User: A tryptophan on a helix marks a site on this pentapeptide repeat protein from Pseudovibrio. How do substitutions in a nanobody against it fare?

Target: MDLNDLDERLKADCENCAALCCVALAFDKSNVFPFDKEAGEPCRNLETCGTCRIHSSLSTNGYMGCVQFHCHGAGPAVTQELFSGSSWQNQPHLLRPMMEAFWVFLRLQEQVLLLRHAANLPLPDGKQKELHALLEELCPQDGWSWDEYQNLDLAKVSSQVKDWLASLREVLAQP

Starting nanobody, numbered sequentially: QVQLVESGGGLVQPGRSLRLSCAASGYSIGSFIMAWYRQAPGKQRELVASIGGSEGTNYADSVKGRFTISRDNGKNTVYLQMNSLKPEDTAVYYCNVIFLRYWGQGTQVTVSS

Modelled complex:
Amino acid sequence: MDLNDLDERLKADCENCAALCCVALAFDKSNVFPFDKEAGEPCRNLETCGTCRIHSSLSTNGYMGCVQFHCHGAGPAVTQELFSGSSWQNQPHLLRPMMEAFWVFLRLQEQVLLLRHAANLPLPDGKQKELHALLEELCPQDGWSWDEYQNLDLAKVSSQVKDWLASLREVLAQP
Amino acid sequence: QVQLVESGGGLVQPGRSLRLSCAASGYSIGSFIMAWYRQAPGKQRELVASIGGSEGTNYADSVKGRFTISRDNGKNTVYLQMNSLKPEDTAVYYCNVIFLRYWGQGTQVTVSS
Repeated sequence: MDLNDLDERLKADCENCAALCCVALAFDKSNVFPFDKEAGEPCRNLETCGTCRIHSSLSTNGYMGCVQFHCHGAGPAVTQELFSGSSWQNQPHLLRPMMEAFWVFLRLQEQVLLLRHAANLPLPDGKQKELHALLEELCPQDGWSWDEYQNLDLAKVSSQVKDWLASLREVLAQP
Repeated sequence: QVQLVESGGGLVQPGRSLRLSCAASGYSIGSFIMAWYRQAPGKQRELVASIGGSEGTNYADSVKGRFTISRDNGKNTVYLQMNSLKPEDTAVYYCNVIFLRYWGQGTQVTVSS
């Protein structure tokens, strides 16, 4: 697994995203969001071109919650790999399935990020091999297909990553 | 159906500690951003601390160094350790899943001499 390719996969790459965070994420009015917003309701700052009008001034406009948010590439992966670059903005019936996939990929990409951080550790050869196998499972070489997505068991993946990370504690703690 | 249940609030003297717990059911918290908010009477809800599934923690400036958020995914529970409590920490504390609008009912923390 090329770590540079993995790093590119974890980038937000909003140019290749159907603005999924701007529609999927609900806001609760507070010191980090200036108004309530339901999931599935496009943010009032989302433009028809698919970009946030206030992206460079989020914190000063009371959107510190968006500054703290990172999709880790979930939006672009859903948009480009599962939906072939289509957008709910042009095809409204895609909104629900794109949002559902977005929530799954948010959780998936957090697992990939954990494994990416573990790759920086001085892993024994056996652990390196296990890491690469996990990453290949979570980052298919040609991107995610619908069949792979439909068969994704996120609870199992999360447990596998958790158990594997826990196994590093014993190995790396040895003098 | 998702439920979040906070516990551990109470009345304490300034300088003392409390540990809040948020037990989640009907939802696995390990992959999402969990947060503690607080709201004092007549004030806006304030994000106090958040913890991501794979990323570190974030804290309001007013609690940095005194509060620690943590999680135990095996118990599906998020914690807020609150040390060196001050009267201005008095509020109802709420557990929340950021962006999904799941809220607990809150637990009262009162810091008074």

Expert: That is target Trp103. Structures and outcomes here are computed rather than measured, with each substitution's effect inferred from a predicted interface. Each design is compared with the reference, the best so far.

User: Take S28T and S31T in CDR1. Ser28 has no stable contact, and Ser31 touches target Arg107.

Expert: The pair is predicted to be neutral. Thr31 keeps that contact and Thr28 finds none, so the extra methyl groups seem to add little.

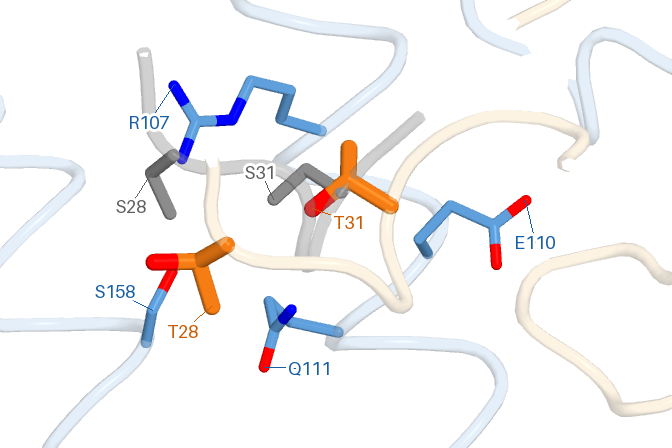
S28T and S31T near target Arg107 and Glu110, with old side chains gray, new ones orange and target residues blue. In every panel, a dashed line is a polar contact in that particular model; a bond that most other predictions lack is treated as absent in the text.

User: What about S31K, S54N and E55D? Besides Ser31's contact, Ser54 meets target Leu114, and Glu55 grazes target His72.

Expert: This ranks worse, with no reliable placement. Lysine might repel target Arg107, though its effect isn't isolated.

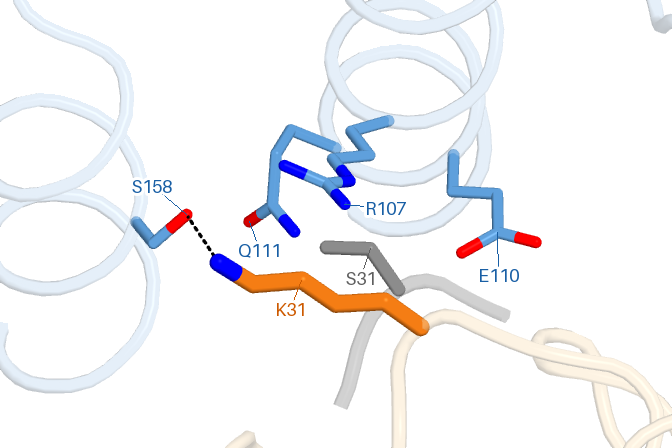
S31K near target Arg107 and Glu110.

User: And F32Y with F99L? Phe32 touches target Trp103 and Arg107. In CDR3, Phe99 nestles among target Leu25, Phe27, Phe33 and Phe69.

Expert: Predicted binding is far weaker, and the pose uncertain. Leucine may underfill that aromatic pocket, or tyrosine's hydroxyl may fit poorly.

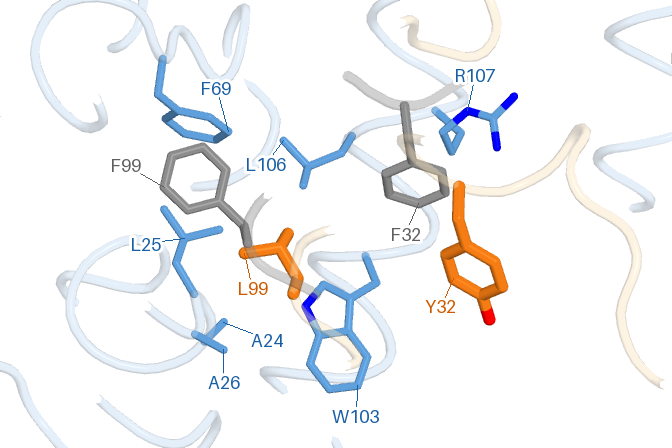
F32Y and F99L near target Leu25, Phe69 and Trp103.

User: S54W, E55Q and R101W? The first two sit by target Leu114 and His72; Arg101 forms salt bridges with target Asp28, Asp36 and Glu38.

Expert: They rank far worse, without a dependable pose. Tryptophan cannot pair with those acids, a plausible contributor.

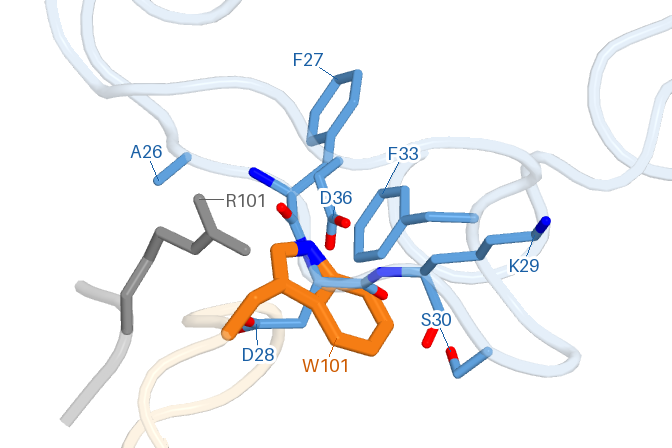
R101W on the earlier pose, near target Asp28 and Asp36.

User: Suppose S31T comes with G56I, in CDR2. Ser31 touches target Arg107, while Gly56 has no lasting contact.

Expert: This is predicted to bind more tightly and becomes the reference. The pose shifts: Thr31 meets target His72 and Glu110, while Ile56 lies against target Gln68 and hydrogen-bonds to it through its backbone. Since S31T was neutral alongside S28T, Ile56 or the combination probably matters.

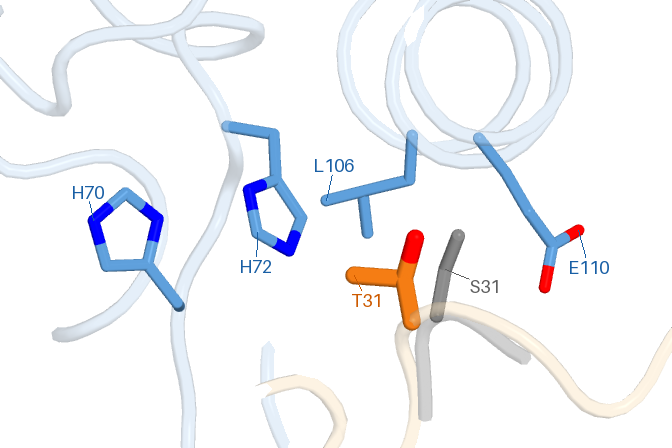
S31T near target His72 and Glu110, with the old binder on the new pose.

User: Then G53R, F99N and R101G? Gly53 brushes target Gln68, Phe99 fills its pocket, and Arg101 pairs with target Asp28 and Glu38.

Expert: The set is predicted to be strongly deleterious, and no pose is convincing. It probably removes hydrophobic and charged anchors together.

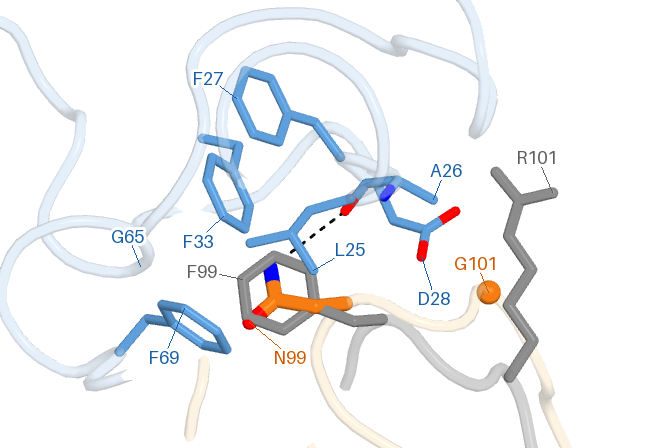
F99N and R101G near target Phe27, Asp28 and Phe33.

User: How about T31N and L100F? Thr31 contacts target His72 and Glu110, and Leu100 touches target Trp103.

Expert: The ranking is about unchanged. Both keep their partners, although Asn31 loses a backbone hydrogen bond to target Glu110. These side chains seem tolerated together.

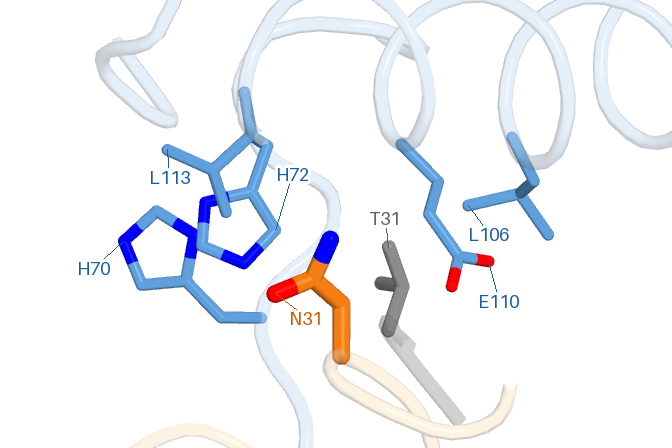
T31N near target His72 and Glu110.

User: S50G and I51F? Ser50 hydrogen-bonds to target Gln68, which Ile51 only skims.

Expert: Binding is predicted to weaken. The pose shifts and neither new residue holds a contact, perhaps because glycine lacks serine's hydroxyl.

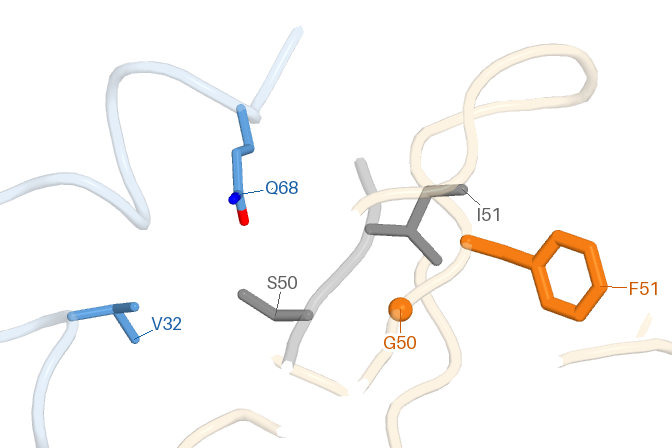
S50G and I51F near target Val32 and Gln68.

User: Consider G30N, G52S and R101G. Gly30's backbone bonds to target Glu110, Gly52 grazes target Gln68, and Arg101 has its two salt bridges.

Expert: That ranks worse, in a different pose. Ser52 gains a hydrogen bond to target Glu110, but this apparently cannot offset losing the salt bridges and Gly30's bond.

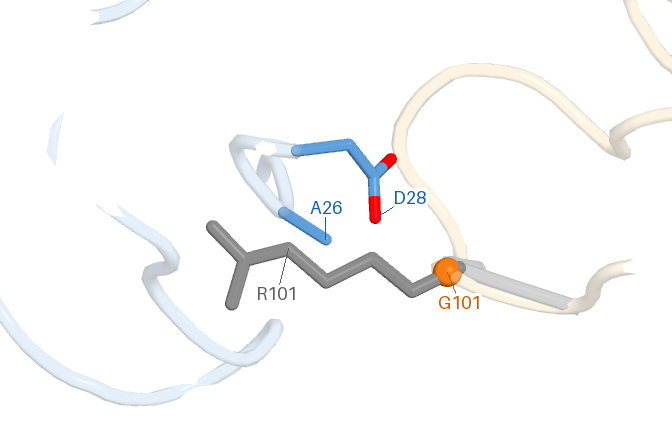
R101G near target Ala26 and Asp28, with the old binder on the new pose.

User: What of T31S with I56D? Thr31 sits against target His72 and Glu110, Ile56 against target Gln68.

Expert: Much weaker binding is predicted. Ser31 returns to target Arg107, Asp56 makes no stable contact, and binder Ser50 lets go of target Gln68. The pair appears to undo the earlier shift.

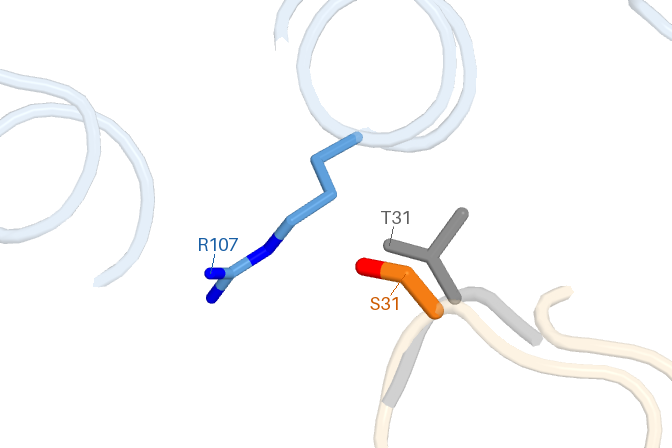
T31S near target Arg107, with the old binder on the new pose.

User: I29T and S54K? Ile29 just reaches target Glu110, and Ser54 target Gln68.

Expert: They are predicted to be neutral. Neither keeps a contact, and binder Gly30 loses its hydrogen bond, suggesting these interactions are marginal.

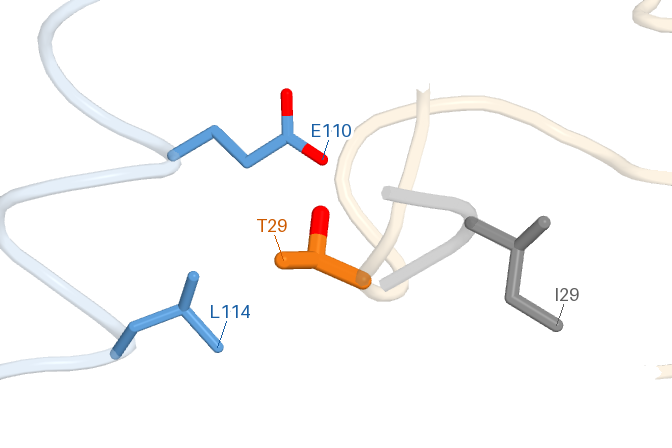
I29T near target Glu110 and Leu114, with the old binder on the new pose.

User: I33G, I56T and Y102L? Ile33 touches target Gly65, Gln68 and Phe69, Ile56 holds target Gln68, and Tyr102 brushes target Arg107.

Expert: This design ranks about level. Gly33 and Leu102 make little or no contact, but Thr56 keeps the backbone bond and reaches target Met64. Threonine, branched like isoleucine, may serve similarly.

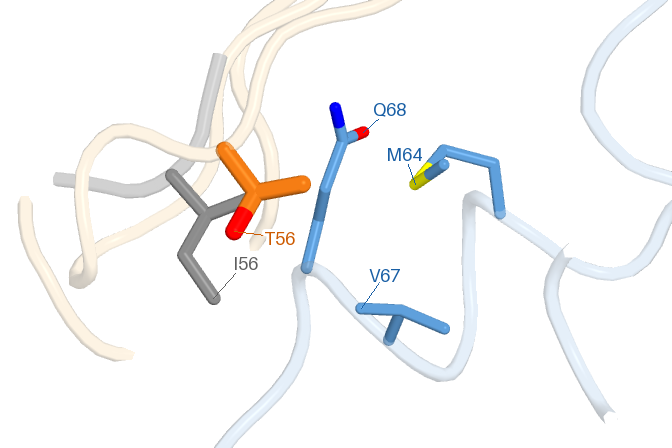
I56T near target Met64, Val67 and Gln68.

User: And G52V with S54F? Both old residues lightly touch target Gln68.

Expert: The result ranks far worse. Phe54 reaches target Leu114, but the pose shifts and binder Thr31 leaves target His72. Added bulk may displace CDR2.

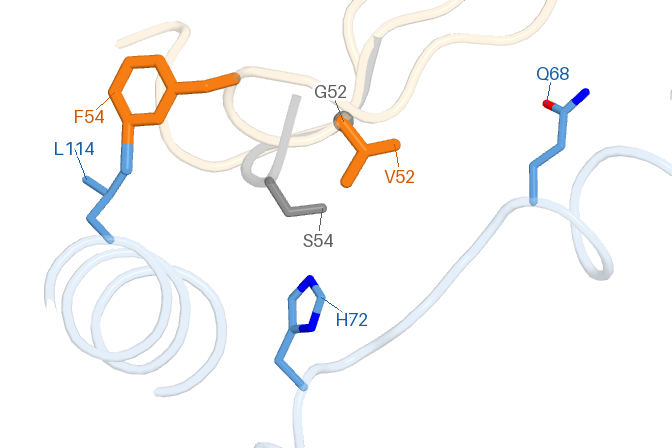
G52V and S54F near target Gln68 and Leu114, with the old binder on the new pose.

User: S28T, G30I and G53S? Ser28 skims target Glu110 and Gln111, Gly30 bonds to target Glu110, and Gly53 grazes target Gln68.

Expert: Together they are predicted to be beneficial, making a new reference. Thr28 rests against target Glu110 and Leu114, and Ile30 against target Leu113 and Leu114; Ser53 stays peripheral. Covering those helical leucines likely helps, though no substitution is isolated.

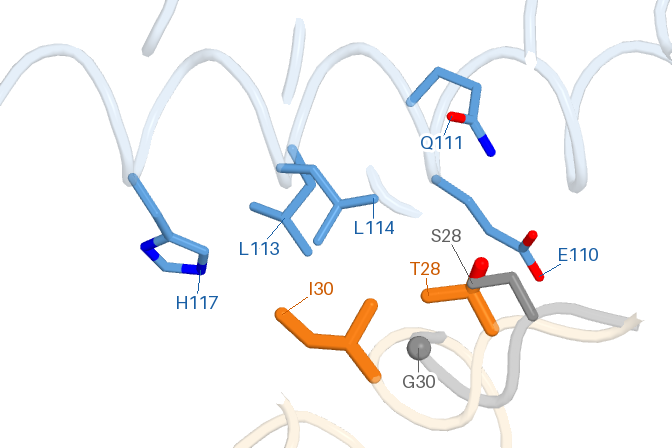
S28T and G30I near target Glu110, Leu113 and Leu114.

User: Y27R, T28H and F32R? Tyr27 brushes target Glu110, Thr28 meets target Glu110 and Leu114, and Phe32 contacts target Phe69, Trp103 and Leu106.

Expert: The prediction is much weaker binding. Arg27 pairs with target Glu110 but nears the like-charged Arg107, and His28 keeps only target Leu114. Arg32 loses its contacts, probably because charge suits that hydrophobic patch poorly.

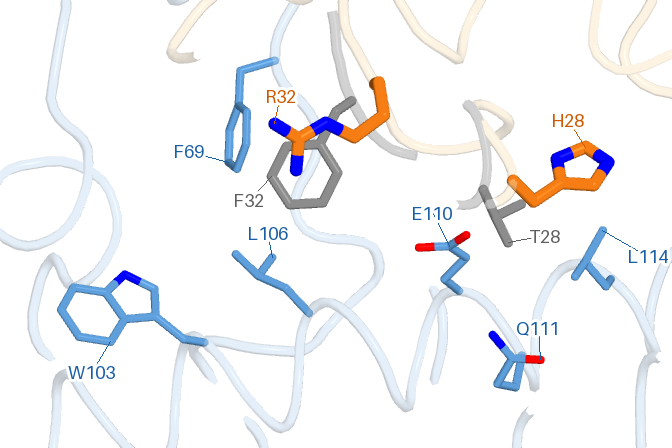
T28H and F32R near target Trp103, Leu106 and Leu114.

User: What about I33V with L100F? Ile33 touches target Gly65, Gln68 and Phe69, and Leu100 target Trp103.

Expert: This ranks better and becomes the reference. Val33 retains target Gln68 and Phe69, while Phe100 meets target Leu25 and Leu106. The ring may fill space better here, but L100F was neutral alongside T31N, so context probably matters.

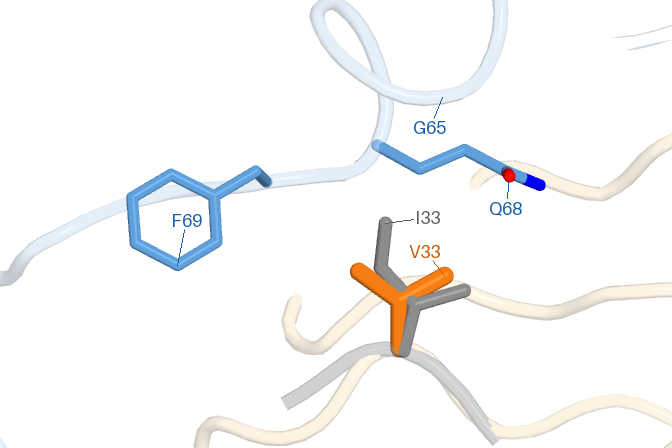
I33V near target Gly65, Gln68 and Phe69.

User: T31Y and R101I? Thr31 touches target His72 and hydrogen-bonds to target Glu110; Arg101 pairs with target Asp28 and Glu38.

Expert: These are predicted to be strongly deleterious, leaving the placement unresolved. Tyrosine may crowd the helix, and isoleucine cannot form salt bridges.

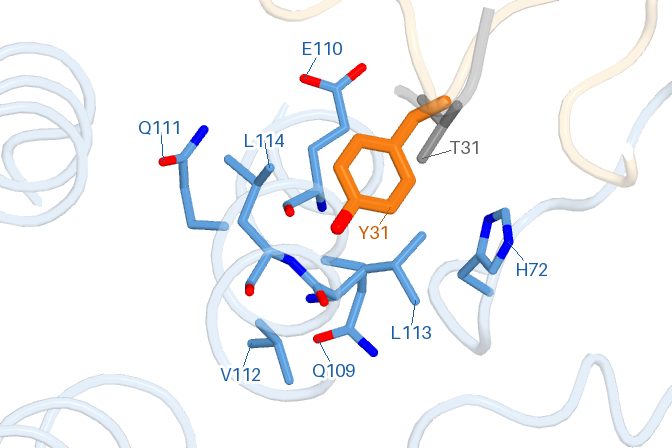
T31Y on the earlier pose, near target His72 and Glu110.

User: Which design is best overall?

Expert: The one carrying S28T, G30I, S31T, I33V, G53S, G56I and L100F. It ranks far better than the start, with a confidently predicted interface.

Its sequence: QVQLVESGGGLVQPGRSLRLSCAASGYTIITFVMAWYRQAPGKQRELVASIGSSEITNYADSVKGRFTISRDNGKNTVYLQMNSLKPEDTAVYYCNVIFFRYWGQGTQVTVSS

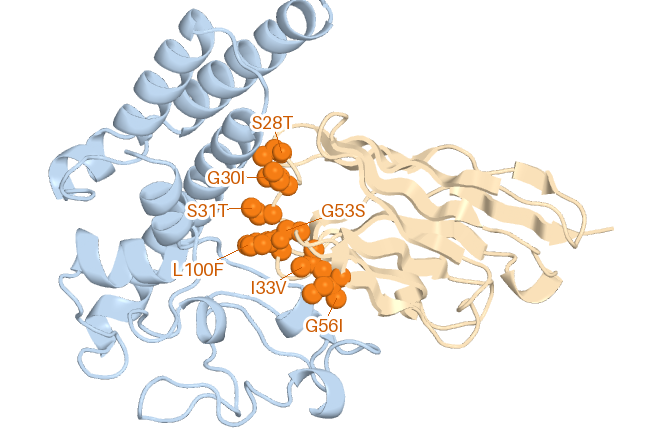
The final complex, target pale blue and binder pale orange, with changed side chains as orange spheres.

User: So what does this target want from a binder?

Expert: The predictions favor binder Phe99 in the pocket of target Leu25, Phe27, Phe33 and Phe69, with hydrophobic residues at binder positions 32 and 100, and Arg101 facing target Asp28 and Glu38. Along the helix bearing target Glu110, Leu113 and Leu114, they favor Thr28, Ile30 and a compact polar residue at 31. Target Gln68 suits binder Ser50 and isoleucine or threonine at 56.

They disfavor replacing binder Phe32, Phe99 or Arg101, long or bulky side chains at 31, aspartate at 56, and aromatics at 54. All those substitutions came with others, so their individual costs remain inferences.